# A nanobody against a bacterial YtfJ family protein

Target sequence: MKHLVLTLALLPTLALAHNIKESAQVPLVNISDKGELVLKEKEISYQPWQSKVLAGKVFLIQHIAGRSSAKELNAPMIEAIKAAKLPHDKYQTVTIINSNDAIWGTSGFVKSSAEDSKKEFPWSAMVLDAKGMARNAWDLAPESSAIILLDKEGKVLFAKDGQLDANNIATVMGLIKSHL

Starting nanobody (VHH) sequence: QVQLVESGGGLVQAGGSLRLACIASGRTLSKYYMAWFRQAPGKEREFVAAIDKSGDYTYYGESVKGRFTISRDNAKNTVYLQMNRLKPEDTAVYFCAAIKDGWLNPGDNFKADFWGQGTQVTVSS

Modelled complex:
């Protein structure tokens, strides 16, 4: 008897650097040091933020190490969002800044920059994460930037830890528009 | 366009002091994070100091920490660098830089939006 050995060709798979699964909720995280930036009468304060608030709209989460290189890494994704002029009642960008991952001695400057950005764009959702809670909960790479897209139920449509290329940006934009 | 002009450079003995100023024309500096860089002949440009838009936060390069002070007077549209206890190794051309987005990272090459022309500082032994 001849045994037919079926050799399965293993395609190289891209190792995921994160634990965020498509069609699931993101792992729960609470950020209270410092939390979400709140602008009231030209003054910034902070309130606790929880990932459970990521439902009811399409959310794009930008998680950024508090470094200029990490902020620039996905600037083209953010520019595409700005250009699309998406409806605020159906879409929200949430920026989580990991100041725990700032270069030593610069975390005050990162905080000041986040506060300036909130004052310039009061409608923006910004979270300052001084303890790296989101990075740890989501297994994100240090010194980097991640993009996570959620549907209205808070389920993951897209996640990438690292720089998005033009095809990634087009995919994200298509997913946003089809899920509004 | 912002045009930045440095002044206050010159020759000074080791242990001495100088105060550099950076004045802008055409735009209000209060909308920018400001930094000082320096470049000695044959060397790469080195970060010296940075200050946020309001002046609340400052950051210094390790070689100048405790000796140099960056400050700003937004009413005069001017940024200063007070340089104390100068050493021969501080000899360089000093450049003022304006940065729209102020995520400062001394380990990354700074991408300033505007640069001044520079002022020479020479510290004799």
């Amino acid at each position: 008897m001849k045994h037919l050995v079926l050799t399965l060709a293993l395609l190289p798979t891209l190792a995921l650097a994160h634990n965020i699964k498509e069609s699931a909720q993101v792992p729960l995280v609470n950020i209270s040091d410092k939390g979400e930036l709140v602008l009231k009468e030209k003054e910034i304060s902070y309130q606790p933020w929880q990932s459970k608030v990521l439902a009811g709209k399409v959310f794009l989460i930008q998680h950024i190490a508090g470094r200029s290189s990490a902020k620039e890494l996905n600037a083209p994704m953010i520019e595409a969002i700005k250009a699309a002029k998406l409806p605020h009642d159906k879409y929200q960008t949430v920026t989580i800044i990991n100041s725990n991952d700032a270069i030593w001695g610069t975390s005050g400057f990162v905080k000041s920059s986040a506060e300036d950005s909130k004052k310039e764009f009061p409608w923006s959702a910004m979270v300052l994460d001084a303890k790296g809670m989101a990075r740890n909960a989501w297994d994100l790479a240090p010194e980097s930037s991640a993009i996570i897209l959620l549907d209205k139920e808070g389920k993951v449509l897209f996640a990438k830890d690292g720089q998005l290329d033009a095809n990634n940006i087009a995919t994200v934009m298509g997913l946003i528009k089809s899920h509004l | 366009q912002v045009q930045l002009v440095e002044s206050g450079g010159g020759l000074v003995q080791a242990g001495g002091s100088l105060r550099l100023a950076c004045i802008a024309s055409g735009r209000t500096l209060s909308k920018y994070y400001m930094a000082w860089f320096r470049q000695a002949p044959g060397k790469e440009r080195e970060f010296v100091a940075a200050i946020d838009k309001s002046g609340d936060y400052t950051y210094y390069g390790e070689s100048v920490k405790g000796r140099f002070t960056i400050s700003r007077d937004n009413a005069k549209n001017t940024v200063y660098l007070q340089m104390n206890r100068l050493k021969p190794e501080d000899t360089a051309v000093y450049f003022c830089a304006a940065i729209k987005d102020g995520w400062l990272n001394p380990g990354d090459n700074f991408k300033a939006d505007f640069w001044g022309q520079g002022t020479q500082v020479t510290v004799s032994s």

The target site combines helical residues (Ser68, Lys71, Thr106 to Val110, Ser112, Ser113, Asp116) with loop residues (Gly66, Arg67, Ile103, Gly105). Initially, the binder's CDR1 and CDR2 gather around target Phe109, while CDR3's Trp103 fills a pocket lined by target residues including Gly66, Arg67, Lys71 and Val110.

All structures and binding outcomes here are computed, not measured. Numbering is sequential along each chain, not Kabat or IMGT. Each variant is built on and compared with the reference, the best design so far.

## Tyr57→Glu

Incorporating Tyr57→Glu is predicted to reduce affinity. This CDR2 tyrosine lies against target Gly108, Phe109 and Ser112; with glutamate, no reliable pose emerges. A carboxylate probably substitutes poorly for a ring on this uncharged surface.

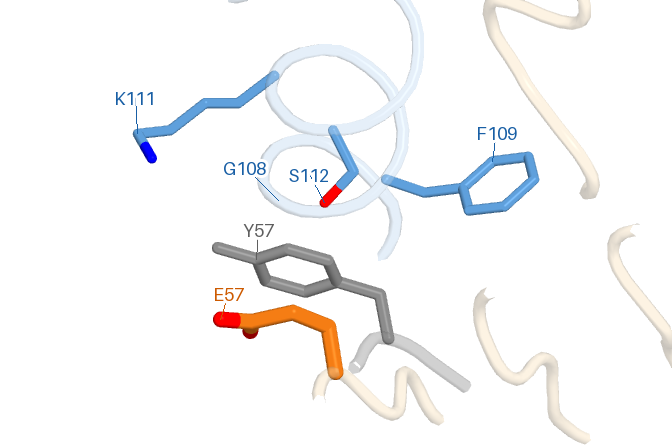
Tyr57→Glu near target Gly108, Phe109 and Ser112, with the old side chain gray, the new orange and target residues blue. Only one of the repeated predictions is pictured each time, with dashes for its possible hydrogen bonds; the text follows the consensus of the predictions, so the two can differ.

## Gly107→Asp

With Gly107→Asp, predicted binding is essentially unaffected. The CDR3 glycine has no stable target contact and aspartate only grazes target Ile103, suggesting a peripheral position. Glycine stays.

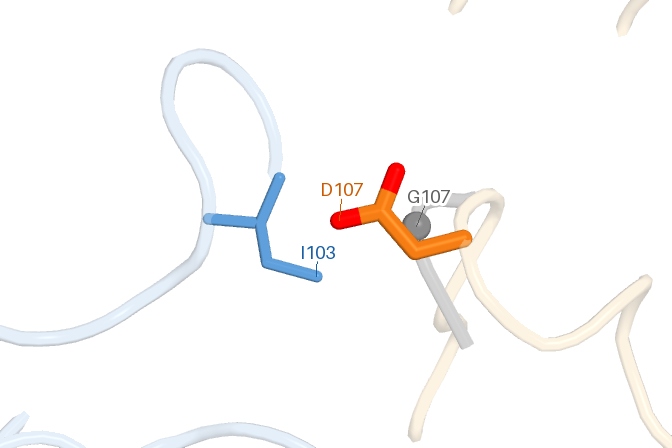
Gly107→Asp beside target Ile103.

## Lys53→Arg

Lys53→Arg gives a binder modelled as about as tight as the reference. In CDR2, lysine brushes target Asp116, whereas arginine packs against it and forms a salt bridge. The added contact brings no evident gain, so lysine stays.

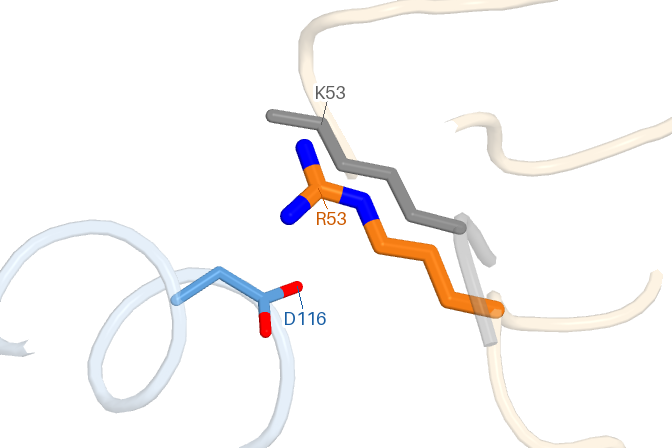
Lys53→Arg beside target Asp116.

## Asn105→Asp

Our model suggests that Asn105→Asp enhances recognition of the target. This CDR3 residue keeps its packing against target Ser68 and Ile103 and adds a backbone hydrogen bond with Ser68. A carboxylate is a strong acceptor, which may suit that spot. This variant becomes the reference.

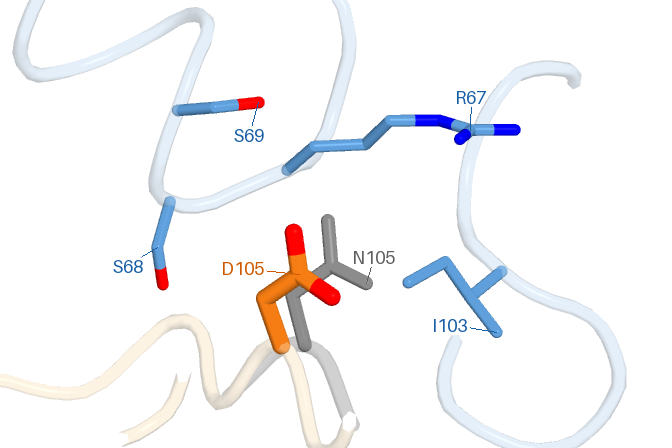
Asn105→Asp among target Arg67, Ser68, Ser69 and Ile103.

## Asp52→Thr

The predicted effect of Asp52→Thr on binding is favorable. In CDR2, threonine keeps the contact with target Phe109 and trades a hydrogen bond to Ser112 for packing. A neutral side chain is probably easier to bury beside that ring.

CDR3 also rearranges: Leu104 reaches target Gly66, Arg67 and Lys71, Trp103 leaves the pocket, and Asp101 loses its salt bridge to Lys71. The change is carried forward.

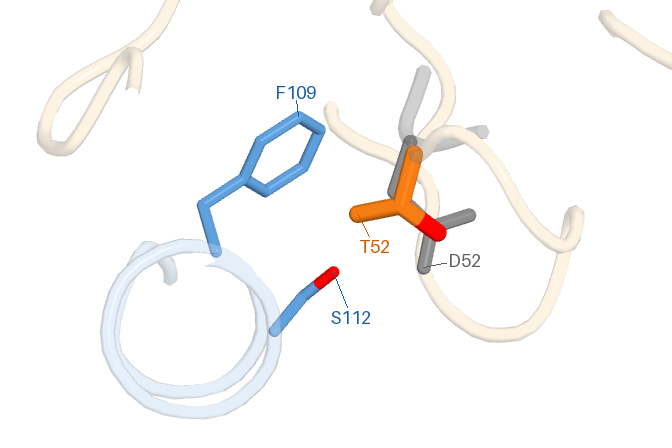
Asp52→Thr beside target Phe109 and Ser112.

## Ala50→Lys, Ile51→Leu, Asp105→Ile, Pro106→Glu

Together, these changes are predicted to weaken binding greatly, and the complex cannot be placed with confidence. Charges replace binder Ala50 and Pro106, both against target Phe109, and isoleucine cannot reproduce Asp105's side-chain hydrogen bonding to target Ser68. Binder Ile51 only skims Phe109. No single cause is isolated.

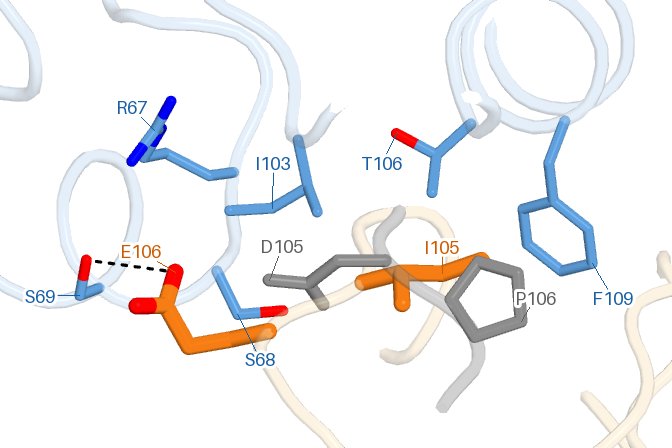
Asp105→Ile and Pro106→Glu near target Ser68, Ile103, Thr106 and Phe109.

## Trp103→Phe

Incorporating Trp103→Phe is expected to leave affinity about the same. The reference's tryptophan just grazes target Phe109, but phenylalanine enters the pocket, displacing binder Leu104, and binder Asp101 regains its salt bridge to target Lys71. One hydrophobic occupant seems to stand in for another. Tryptophan stays.

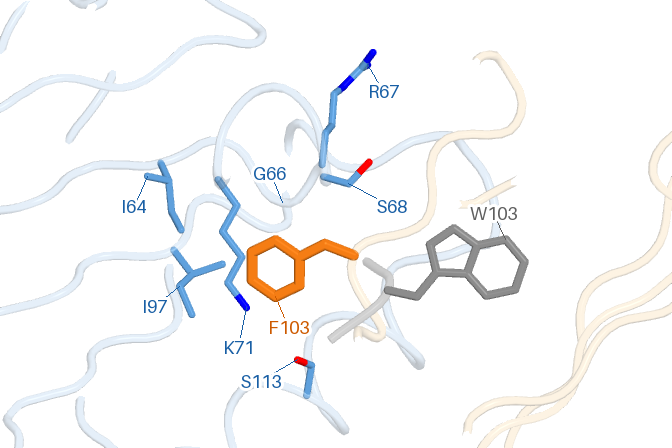
Trp103→Phe near target Gly66, Arg67, Ser68 and Lys71, with the old binder laid onto the new pose.

## Tyr33→Leu, Tyr57→Phe, Leu104→Ile, Asp105→Leu

With this set, predicted binding suffers. Leucine at CDR1 position 33 still meets target Phe109 but loses tyrosine's hydrogen bonds to Ser112, Ser113 and Asp116. Binder Phe57 keeps the ring's packing. The pose shifts: binder Ile104 moves to Phe109, while Leu105 takes the pocket and gives up the bonds to target Ser68. Lost polar contacts may explain the decline.

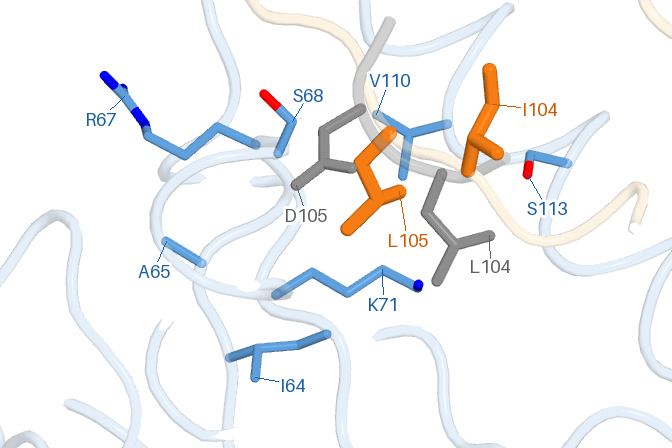
Asp105→Leu and Leu104→Ile near target Arg67, Lys71, Val110 and Ser113, with the old binder laid onto the new pose.

## Tyr59→Met, Asp101→Thr, Phe110→Gln, Lys111→Asn

This combination is modelled as a tighter binder than the reference, and replaces it. CDR2's Met59 keeps only target Thr106 of the tyrosine's partners, which include Gly105 and Phe109. In CDR3, positions 101 and 110 make no lasting target contact before or after, and Asn111 loses a salt bridge to target Glu72. Binder Trp103 now packs against Phe109. The contacts do not readily explain the gain, and no change can be credited alone.

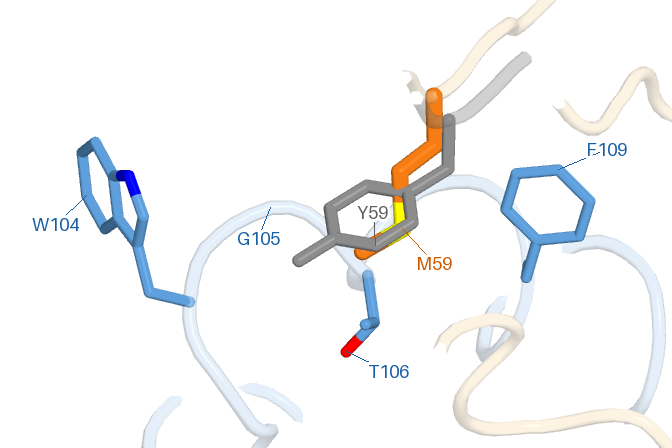
Tyr59→Met near target Gly105, Thr106 and Phe109.

## Trp103→Phe

On this reference, our model suggests that Trp103→Phe hinders recognition. Both rings rest against target Phe109, and this time phenylalanine does not enter the pocket. The smaller ring may cover Phe109 less well, a cost that would appear only in this arrangement.

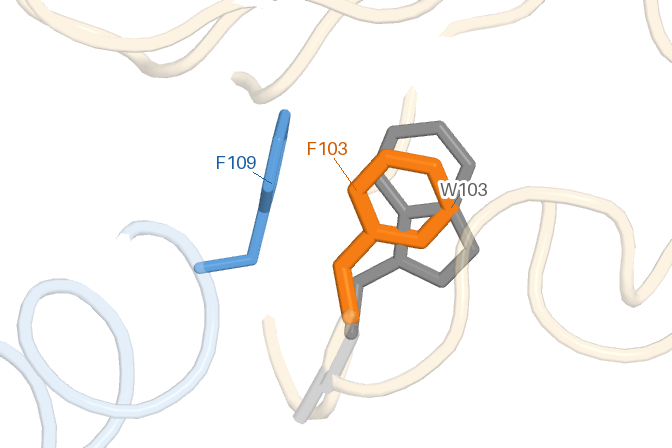
Trp103→Phe beside target Phe109.

## Tyr57→Asp, Trp103→Leu, Leu104→Ile, Pro106→Thr

The computed effect of these changes is strongly detrimental. Binder Asp57 loses the hydrogen bond to target Gly105's backbone, though Leu103 still meets Phe109. In a shifted pose, binder Ile104 moves to target Ile97, Ser113 and Ala114, and binder Thr106 to target Met126. Several anchors are disturbed at once, so the blame cannot be divided.

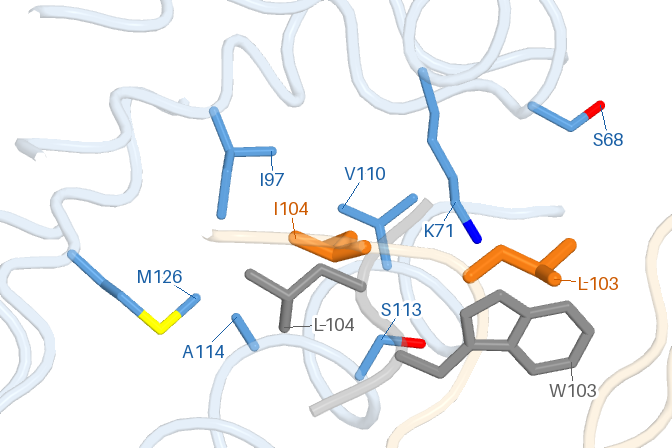
Leu104→Ile and Trp103→Leu near target Lys71, Ile97, Val110 and Ser113, with the old binder laid onto the new pose.

## Thr52→Lys, Tyr57→Trp, Leu104→Val, Asp105→Gly

This variant is predicted to bind far more weakly, with no dependable pose. It puts a charge and a bulkier ring beside target Phe109, shortens the pocket's occupant and removes the carboxylate at target Ser68. Any of these could contribute.

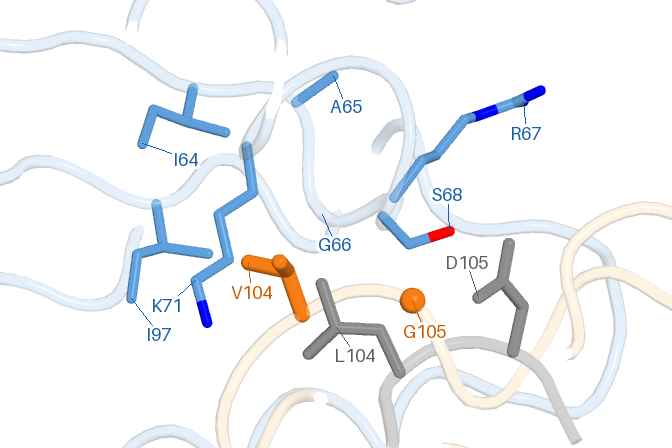
Leu104→Val and Asp105→Gly near target Gly66, Arg67, Ser68 and Lys71.

## Pro106→Thr

Incorporating Pro106→Thr is predicted to reduce affinity sharply. Proline packs against target Thr106 and Phe109, whereas threonine only skims target Ile103 and Thr106. Binder Trp103 also loses Phe109, and Leu104 loses target Arg67 and Lys71. Proline's ring probably supplies both nonpolar contact and a backbone restraint that positions CDR3.

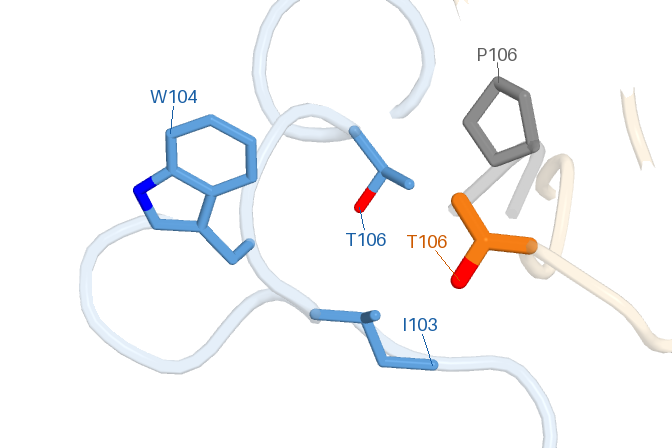
Pro106→Thr near target Ile103, Trp104 and Thr106, with the old binder laid onto the new pose.

## Leu29→Phe, Thr52→Asp, Asp105→Asn, Ala112→Gly

With these changes, predicted binding suffers badly, and the model settles on no trustworthy pose. Binder Leu29 and Ala112 have no regular target contacts. The other two changes undo earlier gains beside target Phe109 and Ser68, making them plausible but unproven causes.

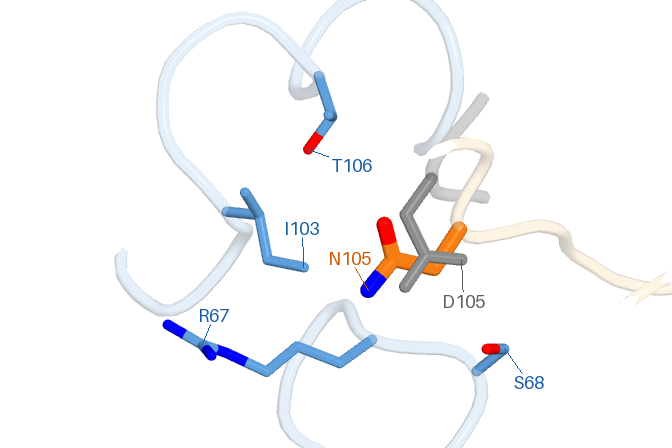
Asp105→Asn near target Arg67, Ser68, Ile103 and Thr106.

## Thr52→Asp

Thr52→Asp alone yields a binder modelled as much looser than the reference. Aspartate still touches target Phe109 and restores the hydrogen bond to Ser112, but binder Trp103 loses its packing on Phe109. The bond apparently does not repay the cost of a charge here, consistent with the earlier gain from threonine.

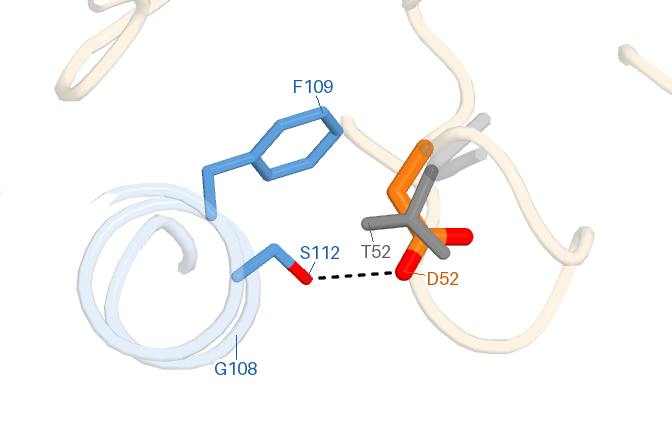
Thr52→Asp near target Gly108, Phe109 and Ser112.

## Lys100→Glu, Leu104→Ile, Asp105→Asn, Pro106→Tyr

Our model suggests that this set severely hinders recognition, leaving the pose unresolved. Binder Lys100 lies at the edge of target Asp116, which could repel a glutamate. The other changes alter CDR3's contacts with the pocket, Ser68 and Phe109 all at once, so their shares are unknown.

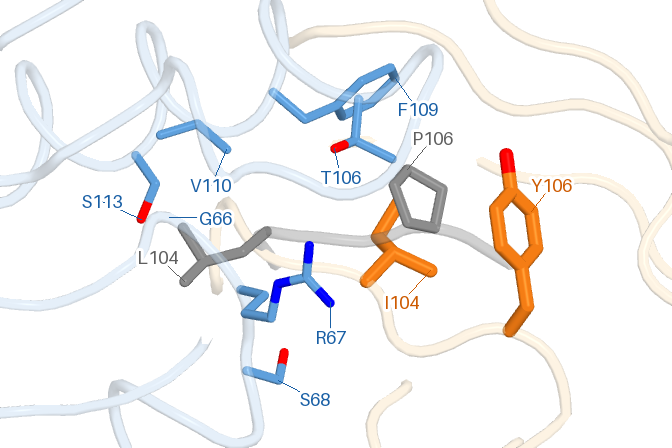
Leu104→Ile and Pro106→Tyr near target Arg67, Thr106, Phe109 and Val110, with the variant laid onto the earlier design's pose.

## Leu104→Gly

The predicted effect of Leu104→Gly is very detrimental. Leucine packs against target Arg67, Lys71 and Val110; glycine merely brushes target Thr106. Binder Trp103 moves from Phe109 to Lys71, and Asp105 loses its hydrogen bonds to Ser68. Leucine thus appears both to fill the pocket and to hold its neighbors in place.

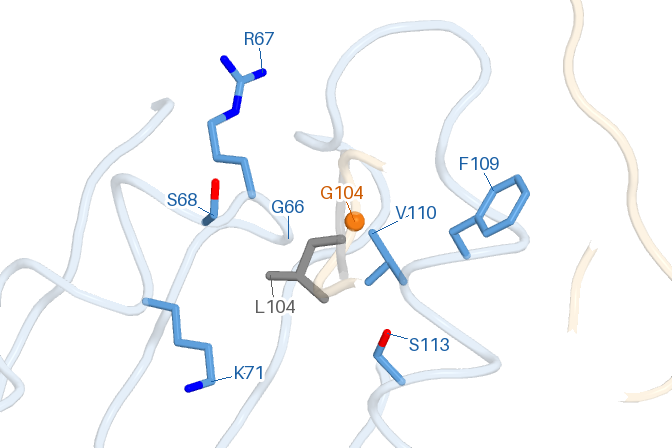
Leu104→Gly near target Arg67, Ser68, Lys71 and Val110.

## Tyr57→Trp, Gly102→Ala, Leu104→Lys, Asp105→Phe

These changes are predicted to weaken binding markedly. Binder Trp57 preserves tyrosine's contacts, and Ala102, like glycine, touches the target only lightly. Binder Lys104 leaves the pocket for target Ser68, perhaps repelled by Arg67 and Lys71, and Trp103 moves in from Phe109. Binder Phe105 trades the Ser68 bonds for packing on target Thr106. The contacts implicate CDR3 without singling out one change.

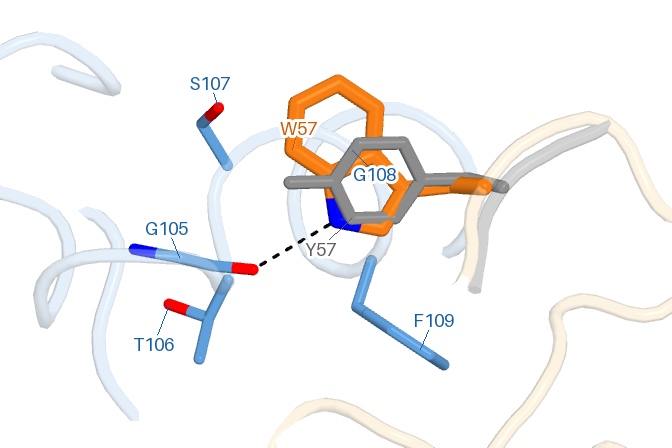
Tyr57→Trp along target Gly105, Thr106, Gly108 and Phe109.

## The resulting design and what the target favors

The best design carries Asp52→Thr, Tyr59→Met, Asp101→Thr, Asn105→Asp, Phe110→Gln and Lys111→Asn. It is predicted to bind far better than the starting nanobody, with a moderately confident interface.

Final sequence: QVQLVESGGGLVQAGGSLRLACIASGRTLSKYYMAWFRQAPGKEREFVAAITKSGDYTMYGESVKGRFTISRDNAKNTVYLQMNRLKPEDTAVYFCAAIKTGWLDPGDNQNADFWGQGTQVTVSS

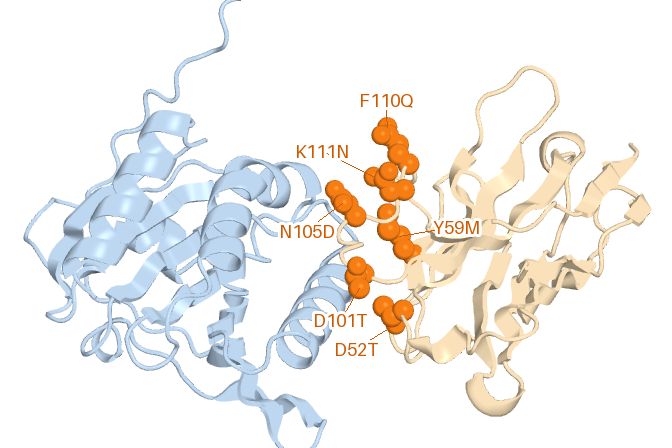
The final complex, target pale blue and binder pale orange, with side chains that differ from the start as orange spheres.

The predictions favor an uncharged, largely hydrophobic collar around target Phe109, formed by binder Tyr33, Ala50, Thr52, Tyr57, Trp103 and Pro106. They also favor a sizeable hydrophobic side chain, here Leu104, against target Arg67, Lys71 and Val110, followed by Asp105 to hydrogen-bond with Ser68 and Pro106 to shape the loop. Binder Tyr33 adds hydrogen bonds to target Ser112, Ser113 and Asp116, though it is never changed alone.

Binder positions 53 and 107 appear more tolerant, and an added salt bridge or hydrogen bond does not by itself ensure better predicted binding. The predictions argue against acidic residues at binder positions 52 and 57, removing the side chain at 104, replacing Pro106, and shrinking Trp103 where it packs against Phe109.